# Fitting a nanobody to the loops of a YlxR family protein

The surface this nanobody covered, on a YlxR family protein from a Chloroflexota bacterium, centred on a loop of small, mostly hydrophobic residues. Around it lay pieces of strand and helix and a rim rich in arginines.

The target: MRNRHIPQRSCVICGVKTSKRELVRIVMTPERECVVDDTGKRSGRGAYLCRRPGCWDAALKGGRLAAALRGRIEQGDRERLAAFAEGIRADAETAGTTA

The starting nanobody: QVQLVESGGGLVQPGGSLRLSCAASGFNFDLGVMGWYRQAPGKQRELVARFITEYYSIYADSVKGRFTISGDNAKNTVYLQMNSLKPEDTAVYYCNAVEFDPEDAEYGYEYWGQGTQVTVSS

In silico complex, binder last:
């Protein structure tokens, strides 16, 4: 039996197209919370980011992520997203040493 | 609709330089991103460079330090400066753009130019 097809999406910052399993979904909920959506099931307007630290830095410094989500990212949510991005950076540094 | 027009390809000797240009029309730069791919004979198409901001671009490992991507949003154009060219850089170079749906940024539409040939040979 063949494996189920995984839909592809593009990172909202760099545009690289890949399986959505390789991307992180960010959602603006109906309650106006901007959060990482681990399940892909959270209600609201979504966008995808790849796991490149540079794309996360650009998303949080610029306006493209907020524009894509059609909402302002409030300070508390921005701080939680920045904390998630620190984990992305740490993982990338570890992966770079496991040749 | 969206059209991507490449220029600047040609034949150069090893160690030479070329500058590729890609002009976009019908493309919303607020919701999009542009870059370059290449395809050598018998190989799969590969990402060469992606222009994100003036301070952040993505490059293939094989071209880092030799190629520089830049953009001019006012002219809807991206450029690829290729220095220290090697025979291994011989390929058709394709401009690529992704434009995100203004109503649903989970979906991006991908566009390709027709390609421009770069040949590095003596």
């Amino acid at each position: 039996m063949r494996n189920r097809h995984i839909p592809q999406r593009s990172c909202v910052i760099c545009g690289v197209k890949t399986s959505k399993r390789e991307l992180v979904r960010i959602v603006m909920t109906p309650e106006r919370e901007c959060v990482v959506d681990d399940t892909g099931k959270r209600s609201g307007r979504g966008a995808y980011l790849c796991r490149r630290p540079g794309c996360w830095d650009a998303a949080l410094k610029g306006g493209r992520l907020a524009a894509a989500l059609r909402g302002r990212i409030e300070q508390g949510d921005r701080e939680r997203l920045a904390a998630f991005a620190e984990g992305i950076r740490a993982d990338a540094e570890t992966a770079g040493t496991t040749a | 609709q969206v059209q991507l027009v490449e220029s600047g390809g040609g034949l150069v000797q090893p160690g030479g330089s070329l500058r590729l240009s890609c002009a976009a029309s019908g493309f919303n730069f607020d919701l999009g991103v542009m870059g370059w791919y290449r395809q050598a004979p018998g190989k799969q198409r590969e990402l060469v460079a992606r222009f994100i901001t003036e301070y952040y671009s993505i490059y293939a490992d094989s071209v880092k330090g030799r190629f520089t991507i830049s953009g001019d949003n006012a002219k809807n154009t991206v450029y690829l400066q290729m220095n220290s060219l090697k025979p291994e850089d011989t390929a058709v170079y394709y401009c690529n753009a992704v434009e995100f749906d203004p109503e649903d940024a989970e979906y991006g539409y991908e566009y390709w130019g027709q390609g421009t040939q770069v040949t590095v040979s003596s």

Residues were numbered sequentially along each chain, not by an antibody scheme. Nothing was measured: every structure and effect on binding was a prediction model's guess, presumably a sensible one.

At the start, all three of the binder's CDR loops converged on the target's central loop, from Ser10 to Gly15. CDR2 also reached the target's Gly54 and Cys55, while CDR3 formed salt bridges with its Arg25 and Arg70. A script chose the changes, and each mutant was built on the running best and compared with it.

## Around the central loop

V33P/Y55D left predicted binding about the same and was not kept. The binder's Pro33 lay against the target's Cys14 and Gly15 just as valine had, one compact nonpolar residue standing in for another. Binder position 55 made no lasting contact in either form.

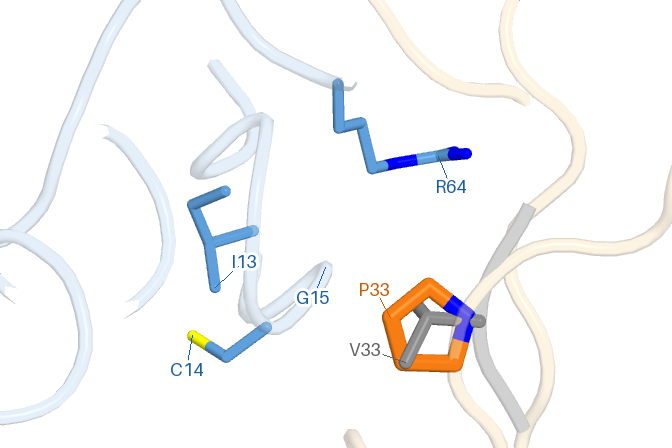
V33P beside the target's Cys14 and Gly15, with the old side chain gray, the new one orange and the target's residues blue. Only one of the repeated predictions is pictured each time, with dashes for its possible hydrogen bonds; only those that persist from model to model count as bonds in the text.

R50I/Y56S was predicted to impair binding severely. The binder's Ile50 still touched the target's Cys14 but could not replace arginine's hydrogen bond to that backbone. The small Ser56 gave up tyrosine's hold on the target's Gly54 and Cys55. The nanobody shifted, and its Ile52 and Ile58 left Cys14, suggesting that the CDR2 contacts supported one another.

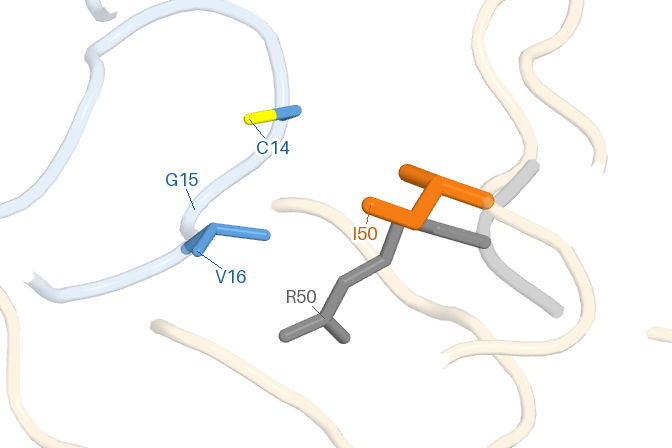
R50I next to the target's Cys14, Gly15 and Val16.

D30E/Y56F/A105V made little difference to predicted binding, so the starting design remained the running best. The binder's Phe56 lost the hydrogen bond to the target's Cys55 but still covered Gly54 and Cys55, hinting that the ring mattered more than the hydroxyl. The binder's Val105 reached the target's Ala47 as well as Ala68, and Glu30, like aspartate, only grazed the target's Arg64.

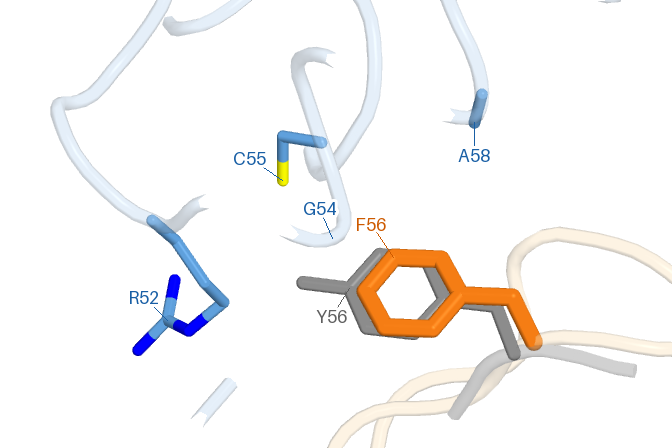
Y56F with the target's Arg52, Gly54, Cys55 and Ala58.

V33P/G108S was an equally good predicted binder, or nearly so, and was set aside. The binder's Ser108 brushed the target's Lys17, where glycine had made no steady contact, and its Glu106 gained a hydrogen bond to the target's Ser10 backbone. Meanwhile, binder positions 33 and 98 lost the target's Gly15, so gains and losses may have cancelled.

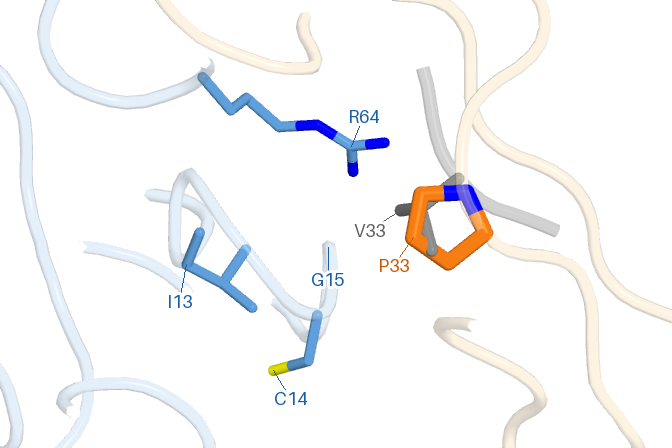
V33P among the target's Ile13, Cys14, Gly15 and Arg64.

## CDR3 and the basic rim

G32A/P102Q/Y107G gave a much poorer predicted binder. The binder's Ala32 lost glycine's backbone hydrogen bond to the target's Arg64, and Gly107 had no ring to lay against the target's Arg9. Either loss could have been responsible. The binder's Gln102 seemed a less likely cause, since its backbone still bonded to the target's Arg70 and now reached Arg45 too.

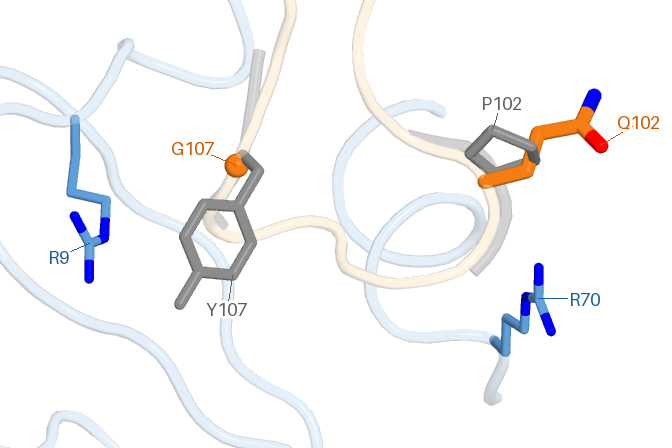
P102Q and Y107G with the target's Arg9 and Arg70.

V33P/P102K/Y107F/G108S was predicted to improve binding and became the running best. In a shifted pose, the binder's ring at 107 moved from the target's Arg9 to Val12, Ile13 and Gly15, a nonpolar patch suited to phenylalanine. The binder's Phe100 left that loop for the target's Arg64. Lys102 lost proline's backbone bond to the target's Arg70, but the binder's Asp104 formed a salt bridge there. Since V33P/G108S alone had been neutral, the gain apparently needed P102K, Y107F or both.

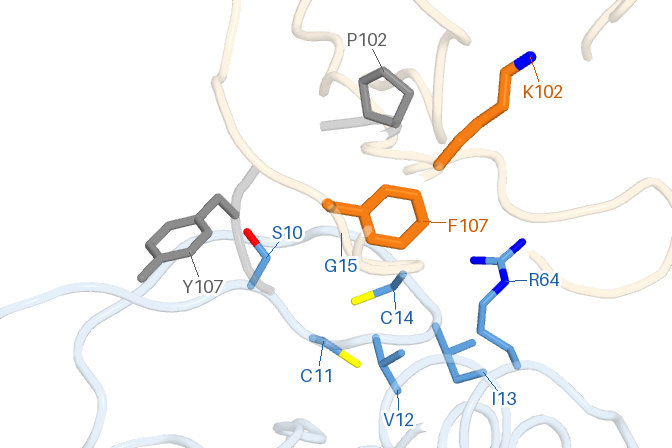
Y107F and P102K with the target's Ser10 to Gly15 and Arg64, the old binder laid onto the new pose.

With R50V/F100Y/E103Q/F107D, predicted binding was impaired. The binder's Asp107 abandoned the nonpolar patch, as might be expected of a charged group, and Val50 kept the target's Cys14 but lost Val16. As the pose moved, the binder's Tyr100 came away from the target's Arg64, and Gln103 lost a backbone bond to the target's Arg70. No single change could be blamed.

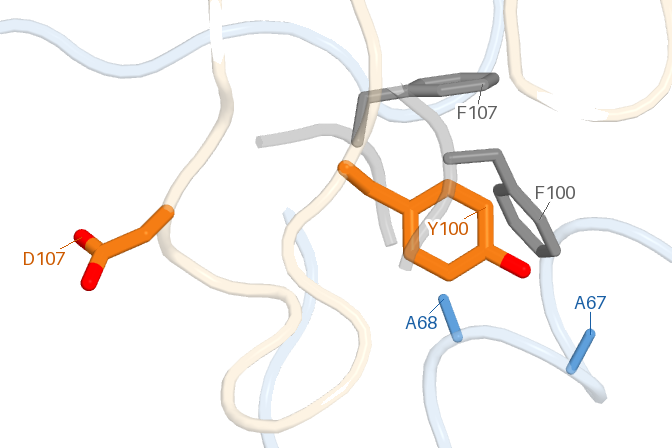
F107D and F100Y with the target's Ala67 and Ala68, the old binder laid onto the new pose.

R50D/Y56H/S108D was a far poorer predicted binder. The nanobody could not be placed reliably, so there were no new contacts to explain the result. Previously, its Arg50 had rested on the target's Cys14 and Val16, its Tyr56 had covered Gly54 and Cys55, and its Ser108 had skimmed Ser10 and Lys17. A short, charged aspartate plausibly fitted the first of those sites badly.

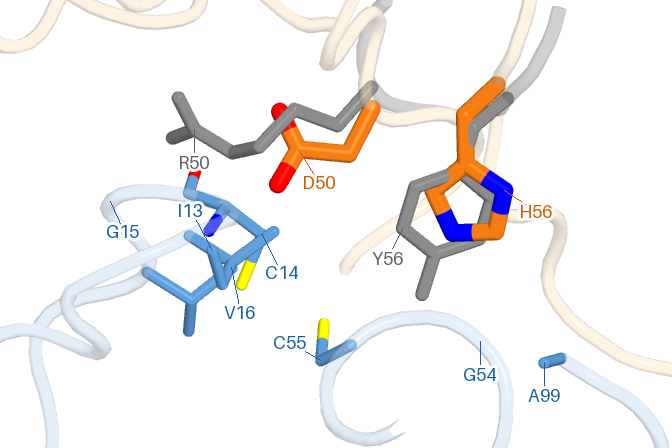
Y56H and R50D laid onto the earlier design's pose, with the target's Cys14, Val16, Gly54 and Cys55.

A105P/E110D made a better predicted binder, and both changes were carried forward. The pose shifted again, taking binder position 105 from the target's Ala67 to Arg45 and Ala68, and proline may also have stiffened CDR3. The binder's Asp110 formed a salt bridge with the target's Lys17, which the longer glutamate had only leaned on. The binder's Phe100 returned to the target's Val12 and Gly15, while its Phe107 now lay along Pro7, Gln8 and Arg9.

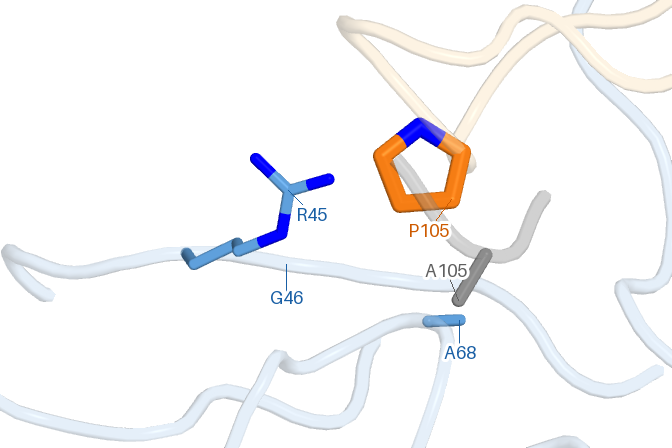
A105P with the target's Arg45, Gly46 and Ala68, the old binder laid onto the new pose.

## Along the target's N-terminal stretch

Y56R/E99Y/F107L was predicted to impair binding. The binder's Arg56 did not hold the target's Gly54 and Cys55 as the ring had, and neutral Tyr99 could not keep glutamate's salt bridge to the target's Arg4. The binder's Leu107 reached the target's Pro7 but not Gln8 or Arg9, perhaps for lack of a broad, flat face. New contacts elsewhere did not make up the difference.

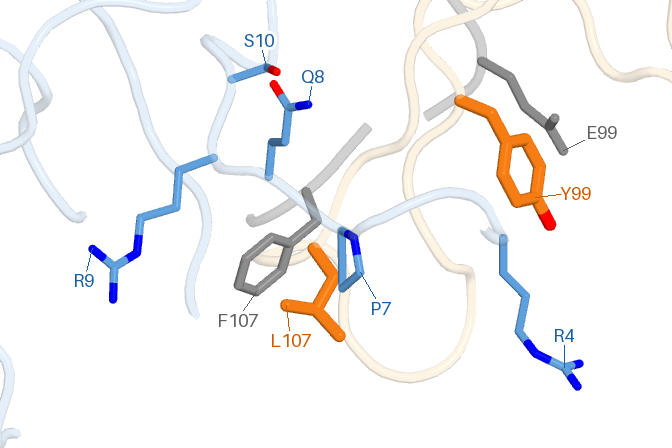
F107L and E99Y with the target's Arg4 and Pro7 to Ser10.

E106I/F107S came out as a poorer predicted binder. The binder's Glu106 had paired backbones with the target's Ser10, lain against Gly46 and Tyr48, and formed a salt bridge with Arg25. Uncharged isoleucine settled instead on the target's Arg45, Ala47 and Ala68 in an altered pose. The binder's Ser107 retained none of the ring's contacts, so both changes probably loosened this part of CDR3.

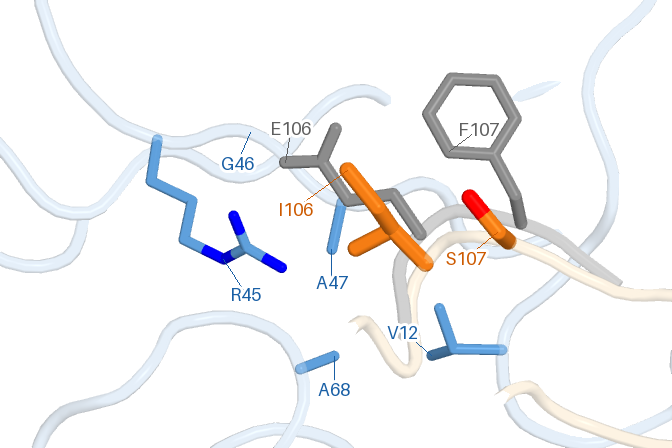
E106I and F107S with the target's Val12, Arg45, Ala47 and Ala68, the old binder laid onto the new pose.

F100M/D110M was predicted to impair binding greatly. The binder's Met100 kept the target's Val12 but lost Gly15 and Arg64. Met110 had no charge to offer the target's Lys17, and the salt bridge dwindled to a glancing contact. Nearby, the binder's Ser108 lost its backbone pairing with the target's Gln8.

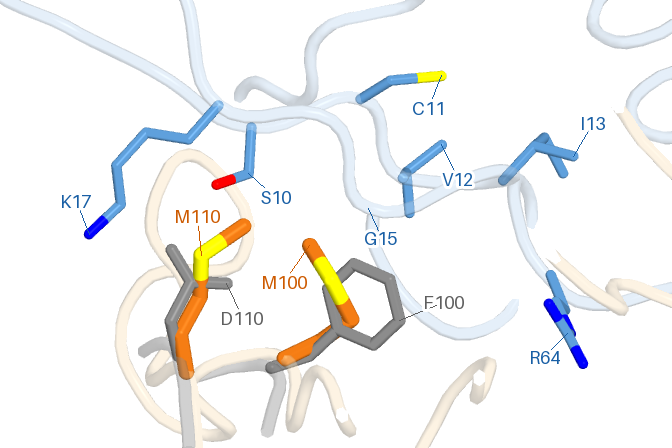
F100M and D110M with the target's Val12, Gly15, Lys17 and Arg64.

After V98I/F100I, predicted binding was essentially unchanged, and the running best stayed. The binder's Ile98 sat on the target's Gly15 as valine had. Its Ile100 kept only the target's Val12, just like methionine in the previous mutant. That similarity suggested, without proving it, that D110M had been the costlier change there.

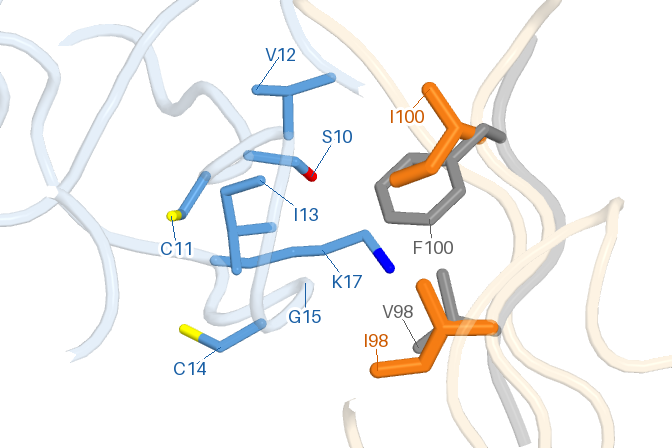
F100I and V98I beside the target's Val12, Gly15 and Lys17.

## CDR2 and CDR3 on either side of the central loop

Y56F/E99Y/F107N produced a much poorer predicted binder. The binder's Phe56 again kept its packing without the hydrogen bond, a change tolerated earlier. The likelier causes were its Tyr99, which lost the salt bridge to the target's Arg4, and its small, polar Asn107, which let go of the target's Pro7, Gln8 and Arg9. The binder's Glu106 also lost its backbone pairing with the target's Ser10.

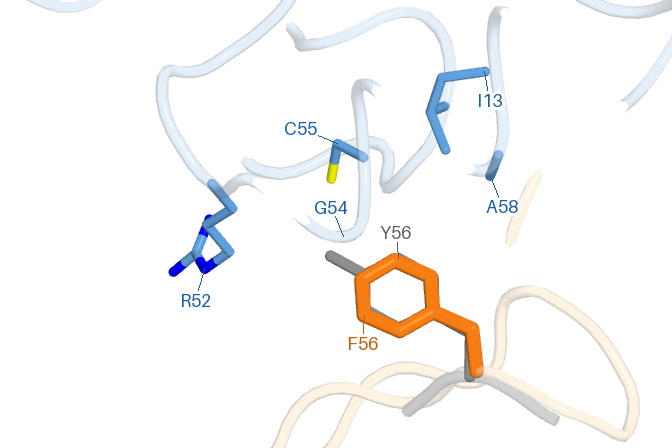
Y56F with the target's Ile13, Arg52, Gly54 and Cys55.

I52F/P105Y/E106Q/S108Q was predicted to impair binding sharply. No trustworthy pose emerged, leaving only the old contacts as clues. Bulky rings replaced the binder's Ile52, which had sat on the target's Cys14, and Pro105, which had met the target's Arg45 and Ala68. Gln106 removed the charge facing the target's Arg25, and Gln108 replaced a serine that had bonded to the target's Gln8, Ser10 and Lys17.

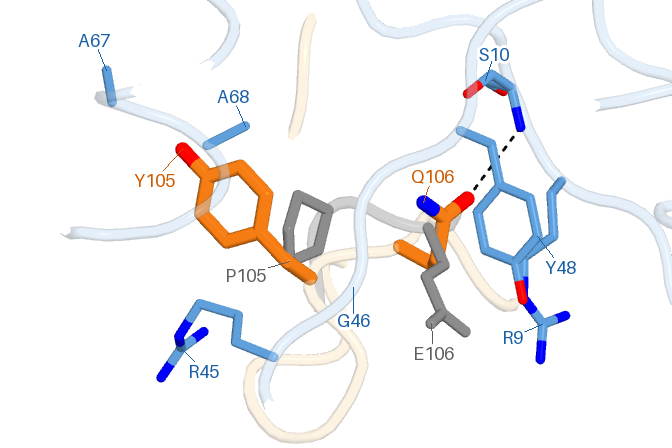
E106Q and P105Y with the target's Ser10, Arg45, Gly46, Tyr48 and Ala68.

I52V/F100I/F107Y was predicted to improve binding and took over as the running best. The binder's smaller Val52 kept the target's Cys14, added Ile13 and made a backbone hydrogen bond to Arg64. Ile100 again held only the target's Val12, while Tyr107 covered the same stretch as phenylalanine. The new contacts pointed to I52V, although no mutant tested it alone.

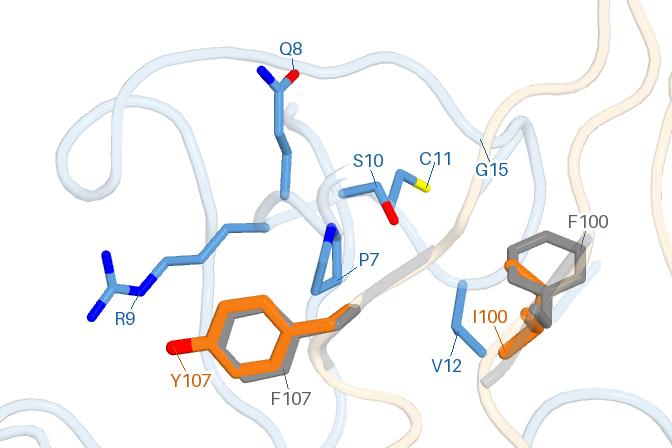
F107Y and F100I with the target's Pro7, Gln8, Arg9, Val12 and Gly15.

I100Y/P105G/E106P/Y109V was a far poorer predicted binder. With neither a backbone NH nor a charge, the binder's Pro106 lost the bonds to the target's Ser10 and Arg25. Gly105 only skimmed the target's Arg45, and Val109 lost tyrosine's contacts with the target's His5 and Pro7. The pose moved, and the binder's Tyr100 lay on the target's Arg64 instead of Val12.

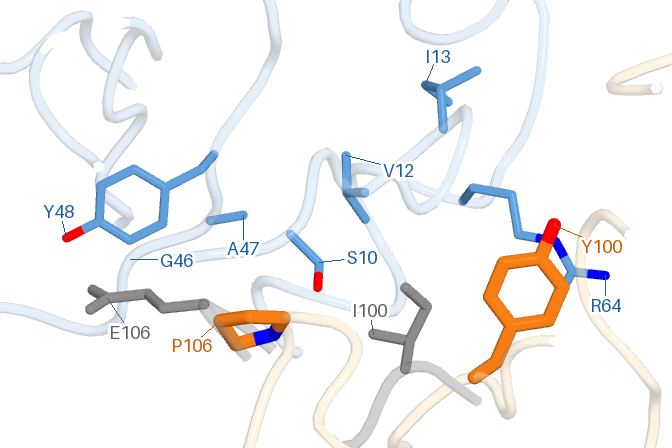
E106P and I100Y with the target's Ser10, Val12, Gly46, Tyr48 and Arg64, the old binder laid onto the new pose.

## The whole interface

The best design overall was the I52V/F100I/F107Y mutant, a far better predicted binder than the starting nanobody. It differed from the start by V33P/I52V/F100I/P102K/A105P/G108S/E110D, position 107 having returned to tyrosine.

Its sequence: QVQLVESGGGLVQPGGSLRLSCAASGFNFDLGPMGWYRQAPGKQRELVARFVTEYYSIYADSVKGRFTISGDNAKNTVYLQMNSLKPEDTAVYYCNAVEIDKEDPEYSYDYWGQGTQVTVSS

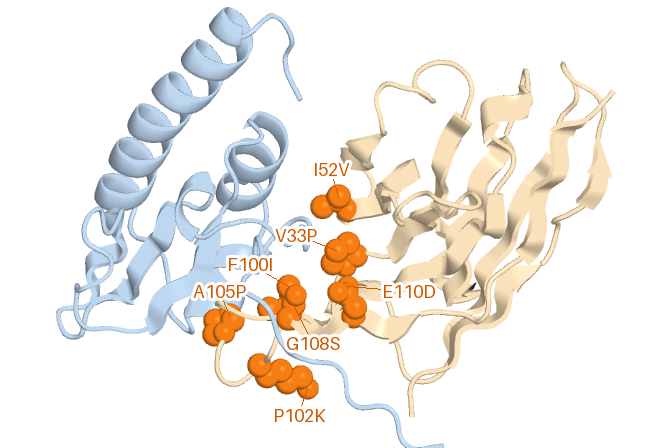
The final complex, with the target pale blue, the binder pale orange and the side chains that differ from the start as orange spheres.

Because changes always came in groups, the preferences at each position remained inferences. Over the target's central loop, the predictions favored compact nonpolar side chains such as the binder's Val52, with Arg50 bonding to the loop's backbone. Valine or isoleucine served at binder position 98, and isoleucine or phenylalanine at 100. Tyrosine or phenylalanine suited position 56, against the target's Gly54 and Cys55, and position 107, along its Pro7 to Arg9.

On the basic rim, they favored acids in specific places: the binder's Glu103 facing the target's Arg70, Glu106 facing Arg25 and Asp110 facing Lys17. Between these, the binder's Pro105 and Tyr109 supplied packing, and its small Ser108 supplied hydrogen bonds.

The predictions went against mutants that replaced the binder's Arg50, put anything but tyrosine or phenylalanine at 56 or 107, or removed the acid at 99, 106 or 110. Overall, they favored a close nonpolar fit at the centre, flat rings on either side, and negative charges placed to meet the target's positive ones.